Point substitutions on a three-helix minibinder against a chalcone isomerase domain-containing protein

The target is a chalcone isomerase domain-containing protein from Xanthomonadales, and the sequence below may be only one domain of it. The binder is a 63-residue minibinder. Everything here is computed, not measured: the structures are models, and each effect is read from a structure prediction model's score for the interface.

Target sequence: MFLTRGLALWLLLVSFGAQAANIAGHEFAERINVPGVGSNLRLSGAATLDRNFVPFYAAALYLPASVRSLDQLQSGLSPYRVTLVWQIPELDDEHVDDYWRKAFAEAAGPARLSRIKANVERFVDVFGAARHGQVVLFDYIPDAGMRIFVDDKPAGQLAGVEFNTVLLSIWLGDKAPRDFRTALTAGLSPN

Starting design: SEEERAYWTRVMRIFLRQLERKLRRNRDRDESRRLRRVIRRLRRLIAGGSDKDSFFDLLDDDD

The two are predicted to dock like this:
């Protein structure tokens, strides 16, 4: 009797437990549903991107259950969401654009950058100024490309496998900070 | 404007305090050296009454 009551109370407390990761004051749910990407997506990981030790943005990677390896994710054939939450107090549109242009240039290298440059310009045109707490959603859908939302409002969509492979590599590629990409991919096997 | 410069000076002071706390807790010798370099640059920008562009250049320059 007494042990049975203790177990039931413990189970009720577990049922009320938060199922989220807290990064830079933002709570990332462990499971989400994303129209067009999938239902019951899991949080692979979340981290802050710091620039010279200053928090720039936090990001989280959400994956369908079928995506279990980094190779599957990087294939261009798997849907996913990246949630980005700006941490810097404010950043005007010129500096937002300069950040993304530099990030694409570093991730792509000169030859790929030349091939995707028109898409990079369309991408940066999606964004205005950023502010602390602004949420950007990147929903990759293999047959449709990247759908982008800023504070839950549709902001643009960019097709092209090469462009979207480079975009993902900004967070997960060799030029991304090691600790940042390791944290985002914690829910994946390396291959 | 002077109002904009004052705002960005306050922002830089907030980050300076955060970095100074991080340096006190940091145990990695190489990271401490990088932290001190950034802290010195930030102090110079604050002292010079620098604007947002100088602060953003600091974020982009080096590790």

The starting design sits against a strand running through the target's Arg51, Val54, Pro55 and Phe56, plus the loop from Gln87 to Asp92. The target's Phe53 projects into a patch formed by the binder's Leu19 and Lys22 on helix 1 and Glu31, Arg34, Leu35 and Val38 on helix 2. Further along helix 1, Phe15 meets the target's Val54 and Pro89, while Trp8 lies against Glu90. Helix 3 supplies Phe56 against the target's Leu91 and His95, Leu59 in a greasy spot between Val54, Phe56 and Ile88, and Lys52 in a salt bridge with Asp92. Just past that helix, Asp60 pairs with the target's Arg51. Each mutant below was built on the best design so far, which I'll call the incumbent.

The first mutant carried F56Y, on helix 3. Its predicted affinity improved over the incumbent. Phe56 had rested on the target's Leu91 and His95. Tyr56 kept both, added contact with Glu90, and its side chain hydrogen-bonded to the backbone of Glu90 and Asp92. The likely reason is that the added hydroxyl gave an aromatic side chain some polar bonds as well. F56Y was carried forward.

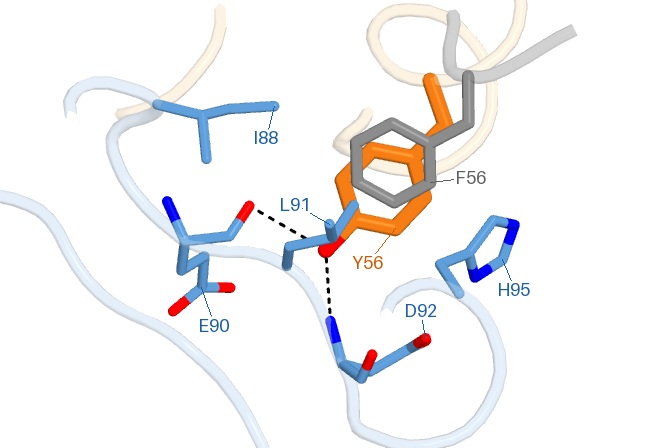
Close-up of F56Y, with the old side chain in gray, the new one in orange and target residues including Glu90, Leu91, Asp92 and His95 in blue. Throughout, dashed lines are the polar contacts of just the one model drawn; the text counts only contacts that most of the models share.

Next came R34Y and L35F together, both on helix 2 beside the target's Phe53. Within the binding region, the pair was predicted to disfavor binding strongly. Both new side chains still touched Phe53, and Tyr34 even gained a hydrogen bond to the target's Asn52. However, Lys22 and Glu31 of the binder both lost their contact with Phe53. Perhaps two bulky rings side by side crowded that patch, though the mutant can't say which substitution mattered more. The incumbent stayed.

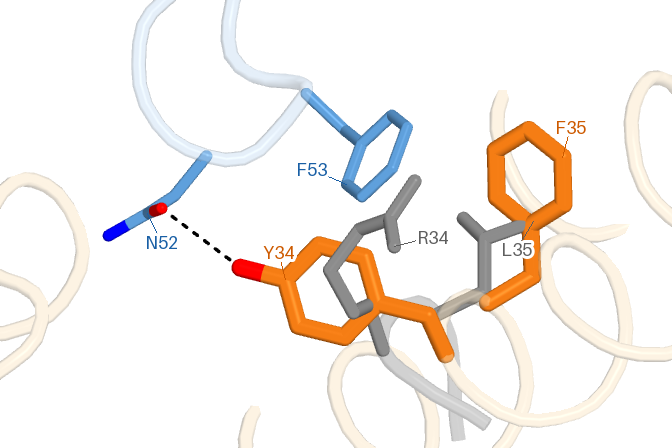
Close-up of R34Y and L35F near the target's Asn52 and Phe53.

The third mutant combined W8R on helix 1 with L58M near the end of helix 3. Carrying both, the binder was predicted to interact with the target more weakly than the incumbent did. Trp8 had packed on the target's Pro89 and Glu90; Arg8 kept Pro89 and formed a salt bridge with Glu90. Residue 58 kept its backbone hydrogen bond to Asn52. A plausible reading is that the new charge pair did not repay the loss of a large aromatic surface, but the two changes came together. Neither was kept.

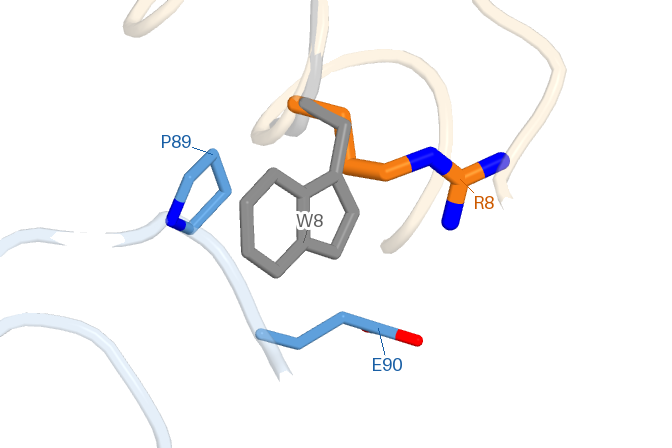
Close-up of W8R near the target's Pro89 and Glu90, with the old binder laid onto the new pose.

D61E, in the loop after helix 3, was tried alone. Predicted affinity was retained from the incumbent, with no real change. Both the aspartate and the longer glutamate only grazed the target's Asn52, and the negative charge was the same, so a flat result is unsurprising. Asp61 stayed in the incumbent.

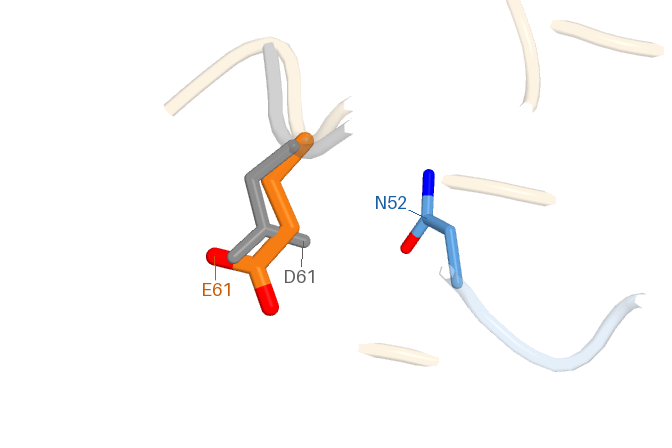
Close-up of D61E near the target's Asn52, with the old binder laid onto the new pose.

L19F on helix 1 and D53Y on helix 3 were then made together. Within the binding region, this pair was predicted to favor binding. Leu19 had touched only the target's Phe53; Phe19 reached Val54 too. Asp53 had no steady partner, whereas Tyr53 packed on His95. Tyr56 gave up its hydrogen bond to Glu90's backbone but kept the one to Asp92. The gain probably came from extra aromatic surface, though the share owed to each substitution is unknown. Both were carried forward.

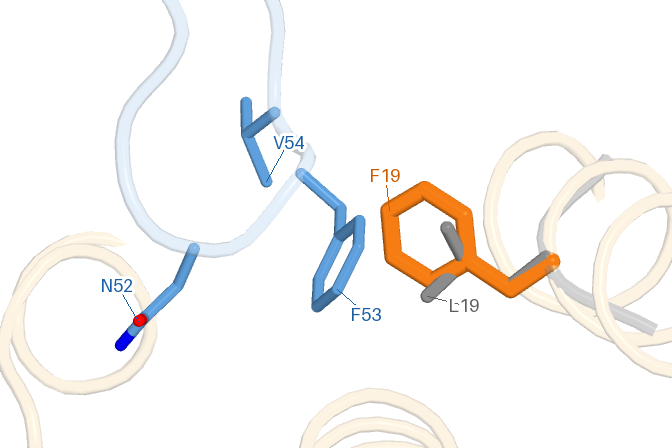
Close-up of L19F near the target's Asn52, Phe53 and Val54, with the old binder laid onto the new pose.

L35Q returned to helix 2, this time with a single change. Carrying it, the binder was predicted to form a weaker interaction than the incumbent's. Gln35 still touched the target's Phe53, as Leu35 had, but Lys22 lost its contact there. Swapping a greasy side chain for a polar one against a phenylalanine is the likely cost. Leu35 stayed.

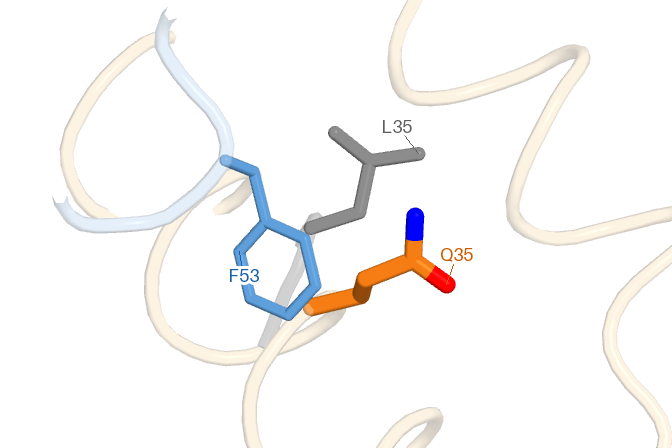
Close-up of L35Q near the target's Phe53.

Q18R on helix 1 was paired with D62P in the C-terminal tail. Predicted affinity was retained from the incumbent. Neither position had a steady target contact before or after the change, which fits the lack of effect. The incumbent was unchanged.

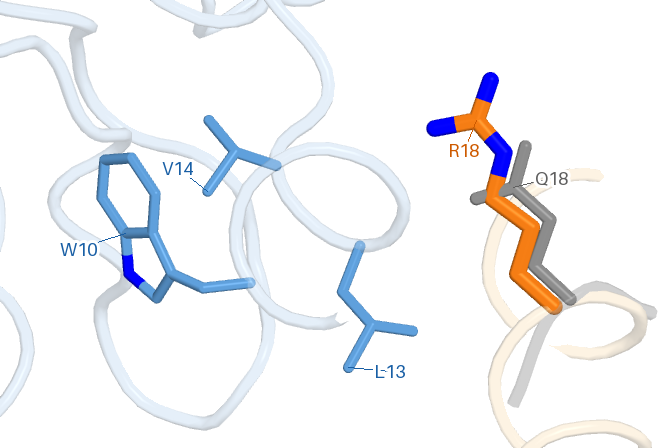
Close-up of Q18R, with the target's Trp10, Leu13 and Val14 drawn.

L58M came back, now on its own. Within the binding region, it was predicted to have a neutral influence on binding. The bond to the target's Asn52 comes from residue 58's backbone, and it survived. Small contacts shuffled elsewhere, including the loss of those from Trp8 and Phe55 to Pro89, without a net effect. This hints that W8R caused most of the harm in the earlier pair, although the incumbent had changed in between. Leu58 was retained.

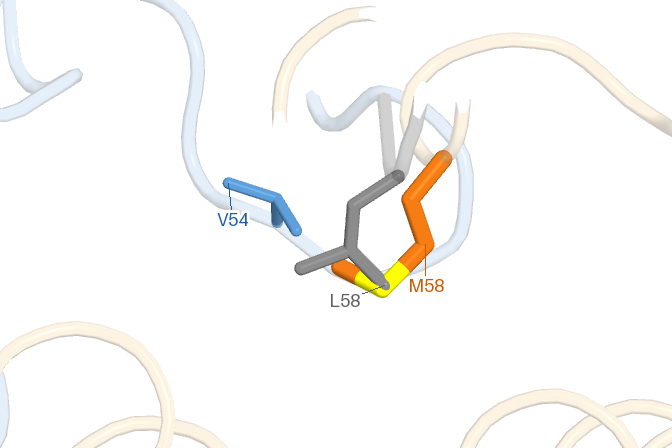
Close-up of L58M near the target's Val54.

F15Y, on helix 1, was combined with D61E. Carrying both, the binder was predicted to interact more strongly than the incumbent. Phe15 had packed on the target's Val54, Pro55 and Pro89; Tyr15 kept Val54 and Pro89 but lost Pro55. Glu61 lost the hydrogen bond that Asp61 had been making to Asn52. These contacts do not explain the gain. Since D61E alone had been neutral in an earlier background, F15Y is the likelier source, but that is an inference. Both were carried forward.

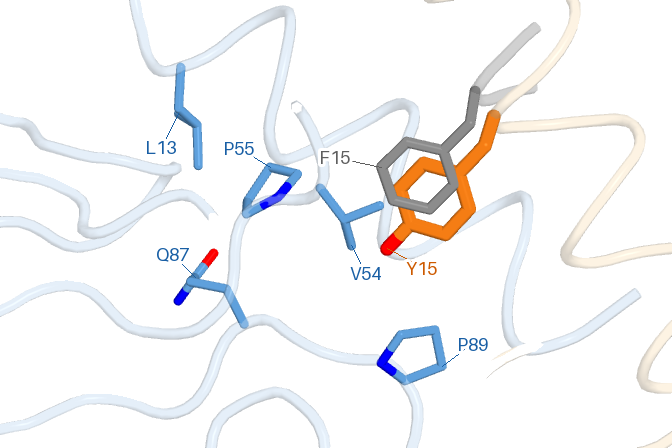
Close-up of F15Y, with target residues including Val54, Pro55 and Pro89 drawn.

F55L, on helix 3, was next. Its predicted affinity was diminished versus the incumbent. Phe55 had packed on the target's Ile88 and Pro89, and Leu55 kept only Ile88. Tyr15 also lost Pro89, and Tyr53 lost His95. The smaller, non-aromatic side chain probably left this part of the loop less well covered. Phe55 stayed.

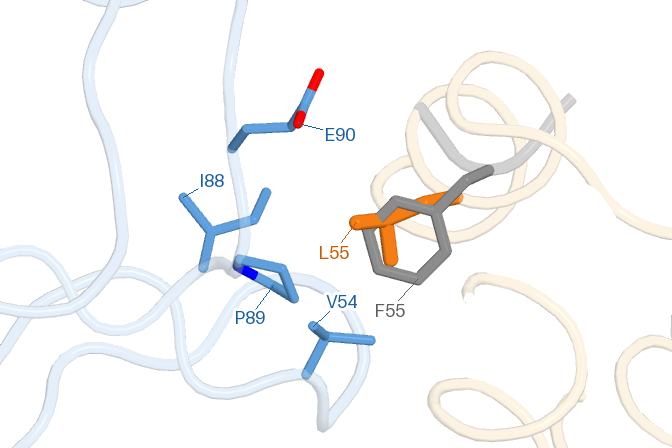
Close-up of F55L near the target's Val54, Ile88, Pro89 and Glu90.

L59D put a charge at the end of helix 3. Within the binding region, it was predicted to disfavor binding severely. Leu59 had packed on the target's Arg51, Val54, Phe56 and Ile88, while Asp59 only brushed Arg51, and the model placed the binder differently. An acid is a poor match for a mostly greasy pocket, and one nearby arginine evidently did not compensate. Leu59 was kept.

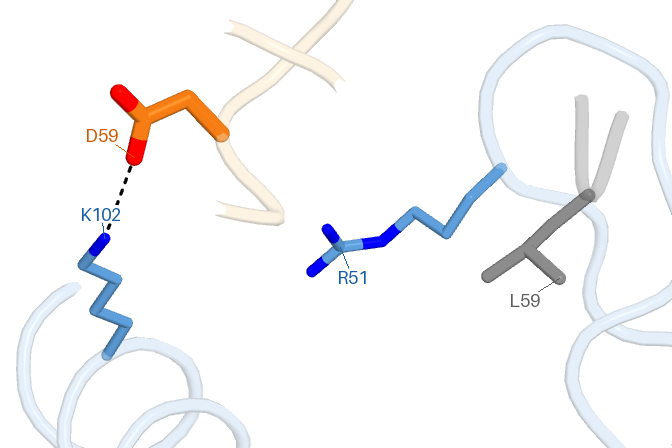
Close-up of L59D near the target's Arg51 and Lys102, with the old binder laid onto the new pose.

R10A on helix 1 and Y56L on helix 3 were tested together. Carrying them, the binder was predicted to interact more weakly than the incumbent. Residue 10 had no steady target contact either way. Leu56 still met the target's Leu91 and His95, but lost Asp92 and the hydrogen bond to its backbone. Losing that polar bond is the likelier cause, though the two changes were not separated. Neither was kept.

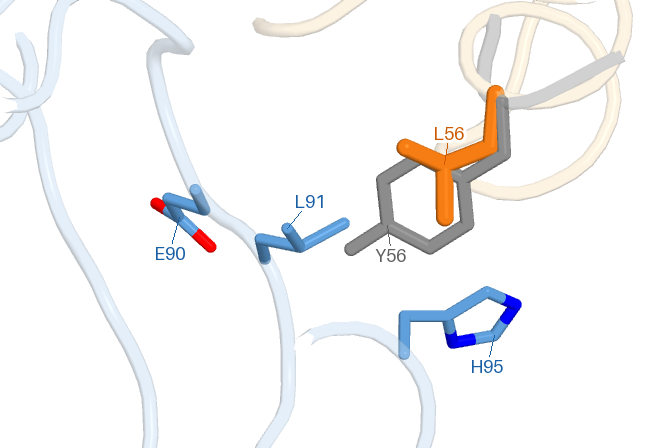
Close-up of Y56L near the target's Glu90, Leu91 and His95, with the old binder laid onto the new pose.

R13K was a like-for-like change on helix 1. Predicted affinity was retained from the incumbent. Both side chains are positively charged, and neither had a steady target contact. Arg13 stayed.

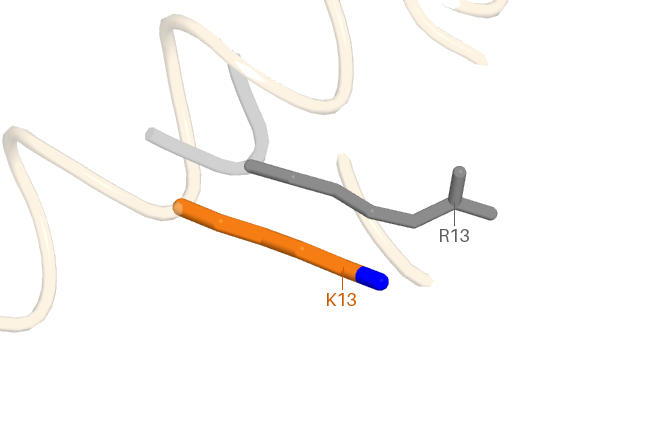
Close-up of R13K, with no target residue close enough to be drawn.

D62P was then made alone in the tail. Within the binding region as a whole, it was predicted to have a neutral influence. Residue 62 touched nothing on the target before or after. The neighboring Asp60 lost its backbone hydrogen bond to Asn52, apparently at little cost. Asp62 stayed.

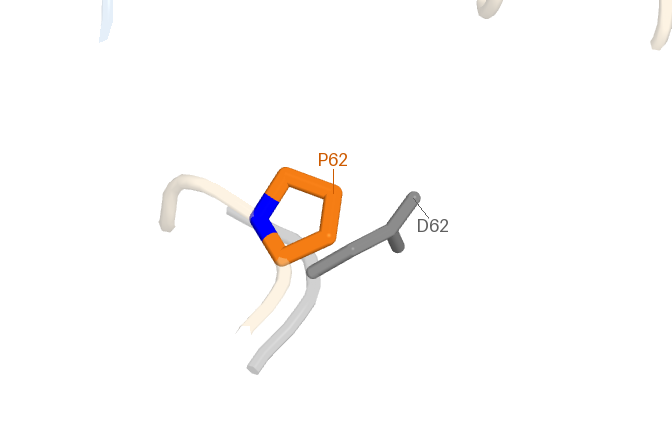
Close-up of D62P, with no target residue close enough to be drawn.

M12Y, on helix 1, was joined with F55L. Carrying both, the binder was predicted to interact more weakly than the incumbent. Residue 12 had no steady contact in either form. Leu55 again lost Pro89, and Lys52 moved its salt bridge from the target's Asp92 to Glu90. F55L had already been unfavorable alone, so it probably accounts for much of this, and M12Y did not rescue it. The incumbent held.

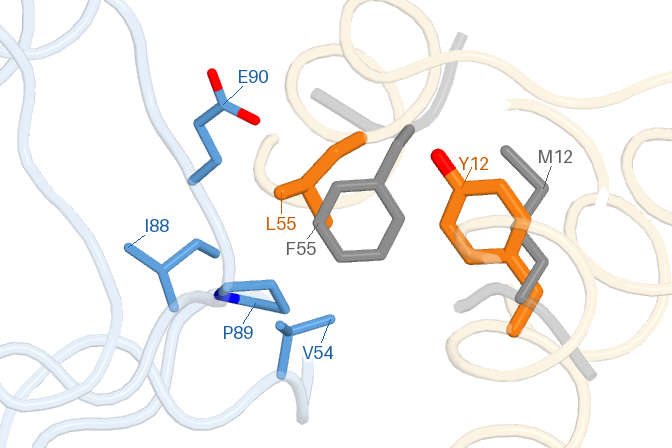
Close-up of F55L and M12Y, with the target's Val54, Ile88, Pro89 and Glu90 drawn.

Y7R and V11I were both on helix 1. Predicted affinity was retained from the incumbent. Tyr7 had only skimmed the target's Pro89 and Glu90, while Arg7 formed a salt bridge with Glu90. Ile11 packed on Pro89 just as Val11 had. The extra charge pair brought no visible net benefit, and the contacts don't show why. Neither change was adopted.

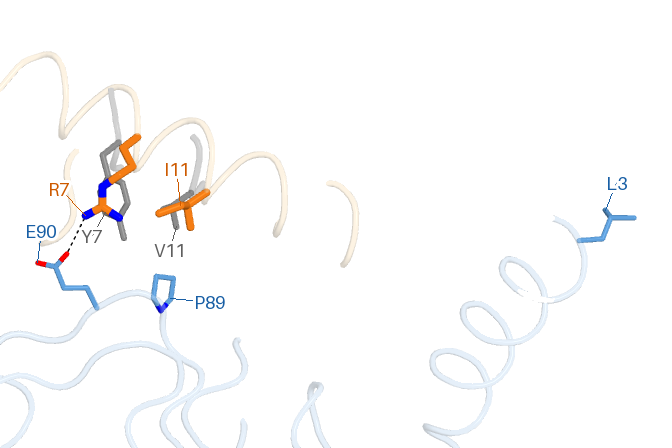
Close-up of Y7R and V11I near the target's Leu3, Pro89 and Glu90.

F55Y kept the ring at position 55 and added a hydroxyl. Within the binding region, it was predicted to disfavor binding strongly. Tyr55 still packed on Ile88 and Pro89 and even gained Val54, but the pose shifted: Trp8 lost Glu90, Val11 lost Pro89, and Tyr15 exchanged Val54 for Pro55. The added polar bulk may not fit this greasy spot. Phe55 stayed.

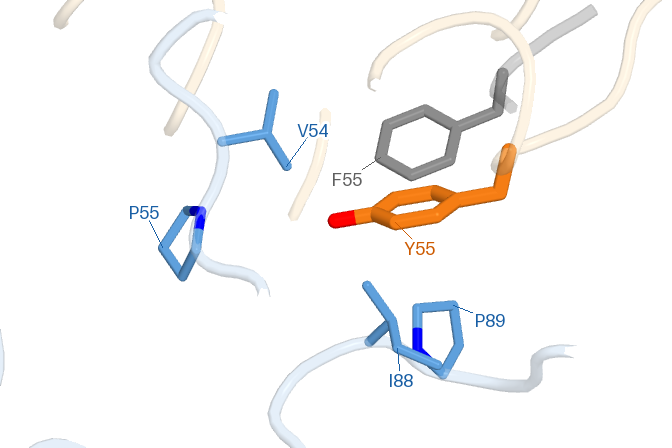
Close-up of F55Y near the target's Val54, Pro55, Ile88 and Pro89.

The best design overall is therefore the one with F15Y, L19F, D53Y, F56Y and D61E, predicted to be far better than the start.

Best design: SEEERAYWTRVMRIYLRQFERKLRRNRDRDESRRLRRVIRRLRRLIAGGSDKYSFYDLLDEDD

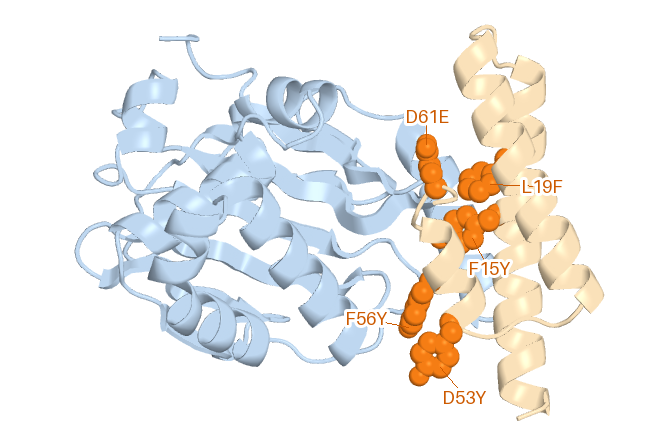
The whole complex, with the target in pale blue, the binder in pale orange and the side chains that differ from the start shown as orange spheres.

What do the predictions favor against this target? Helix 3 carries much of the interface. Position 59 wants a greasy side chain for the pocket around Val54, Phe56 and Ile88, and an acid there was very costly. Position 55 favors phenylalanine specifically, since both leucine and tyrosine scored worse. Position 56 favors tyrosine, which combines ring contact with hydrogen bonding to the loop's backbone; leucine looked poorer, though it was tested alongside R10A.

Around the target's Phe53, position 35 favors leucine over glutamine. Phenylalanine there failed only in company with R34Y, so its own effect is open. Aromatics at 19 and 53 look useful as a pair, and tyrosine at 15 looks promising, with the caveat that D61E came with it. On helix 1, Trp8 seems worth keeping, because arginine there did poorly in a double mutant despite its salt bridge with Glu90.

So avoid putting charge or polarity into the greasy contacts, and don't count on a new salt bridge to Glu90 to pay its way. Positions 13 and 62, which lack steady target contacts, tolerated the changes tried, as did 58, whose contact comes from its backbone. They are freer to vary, but the predictions offer little to gain there.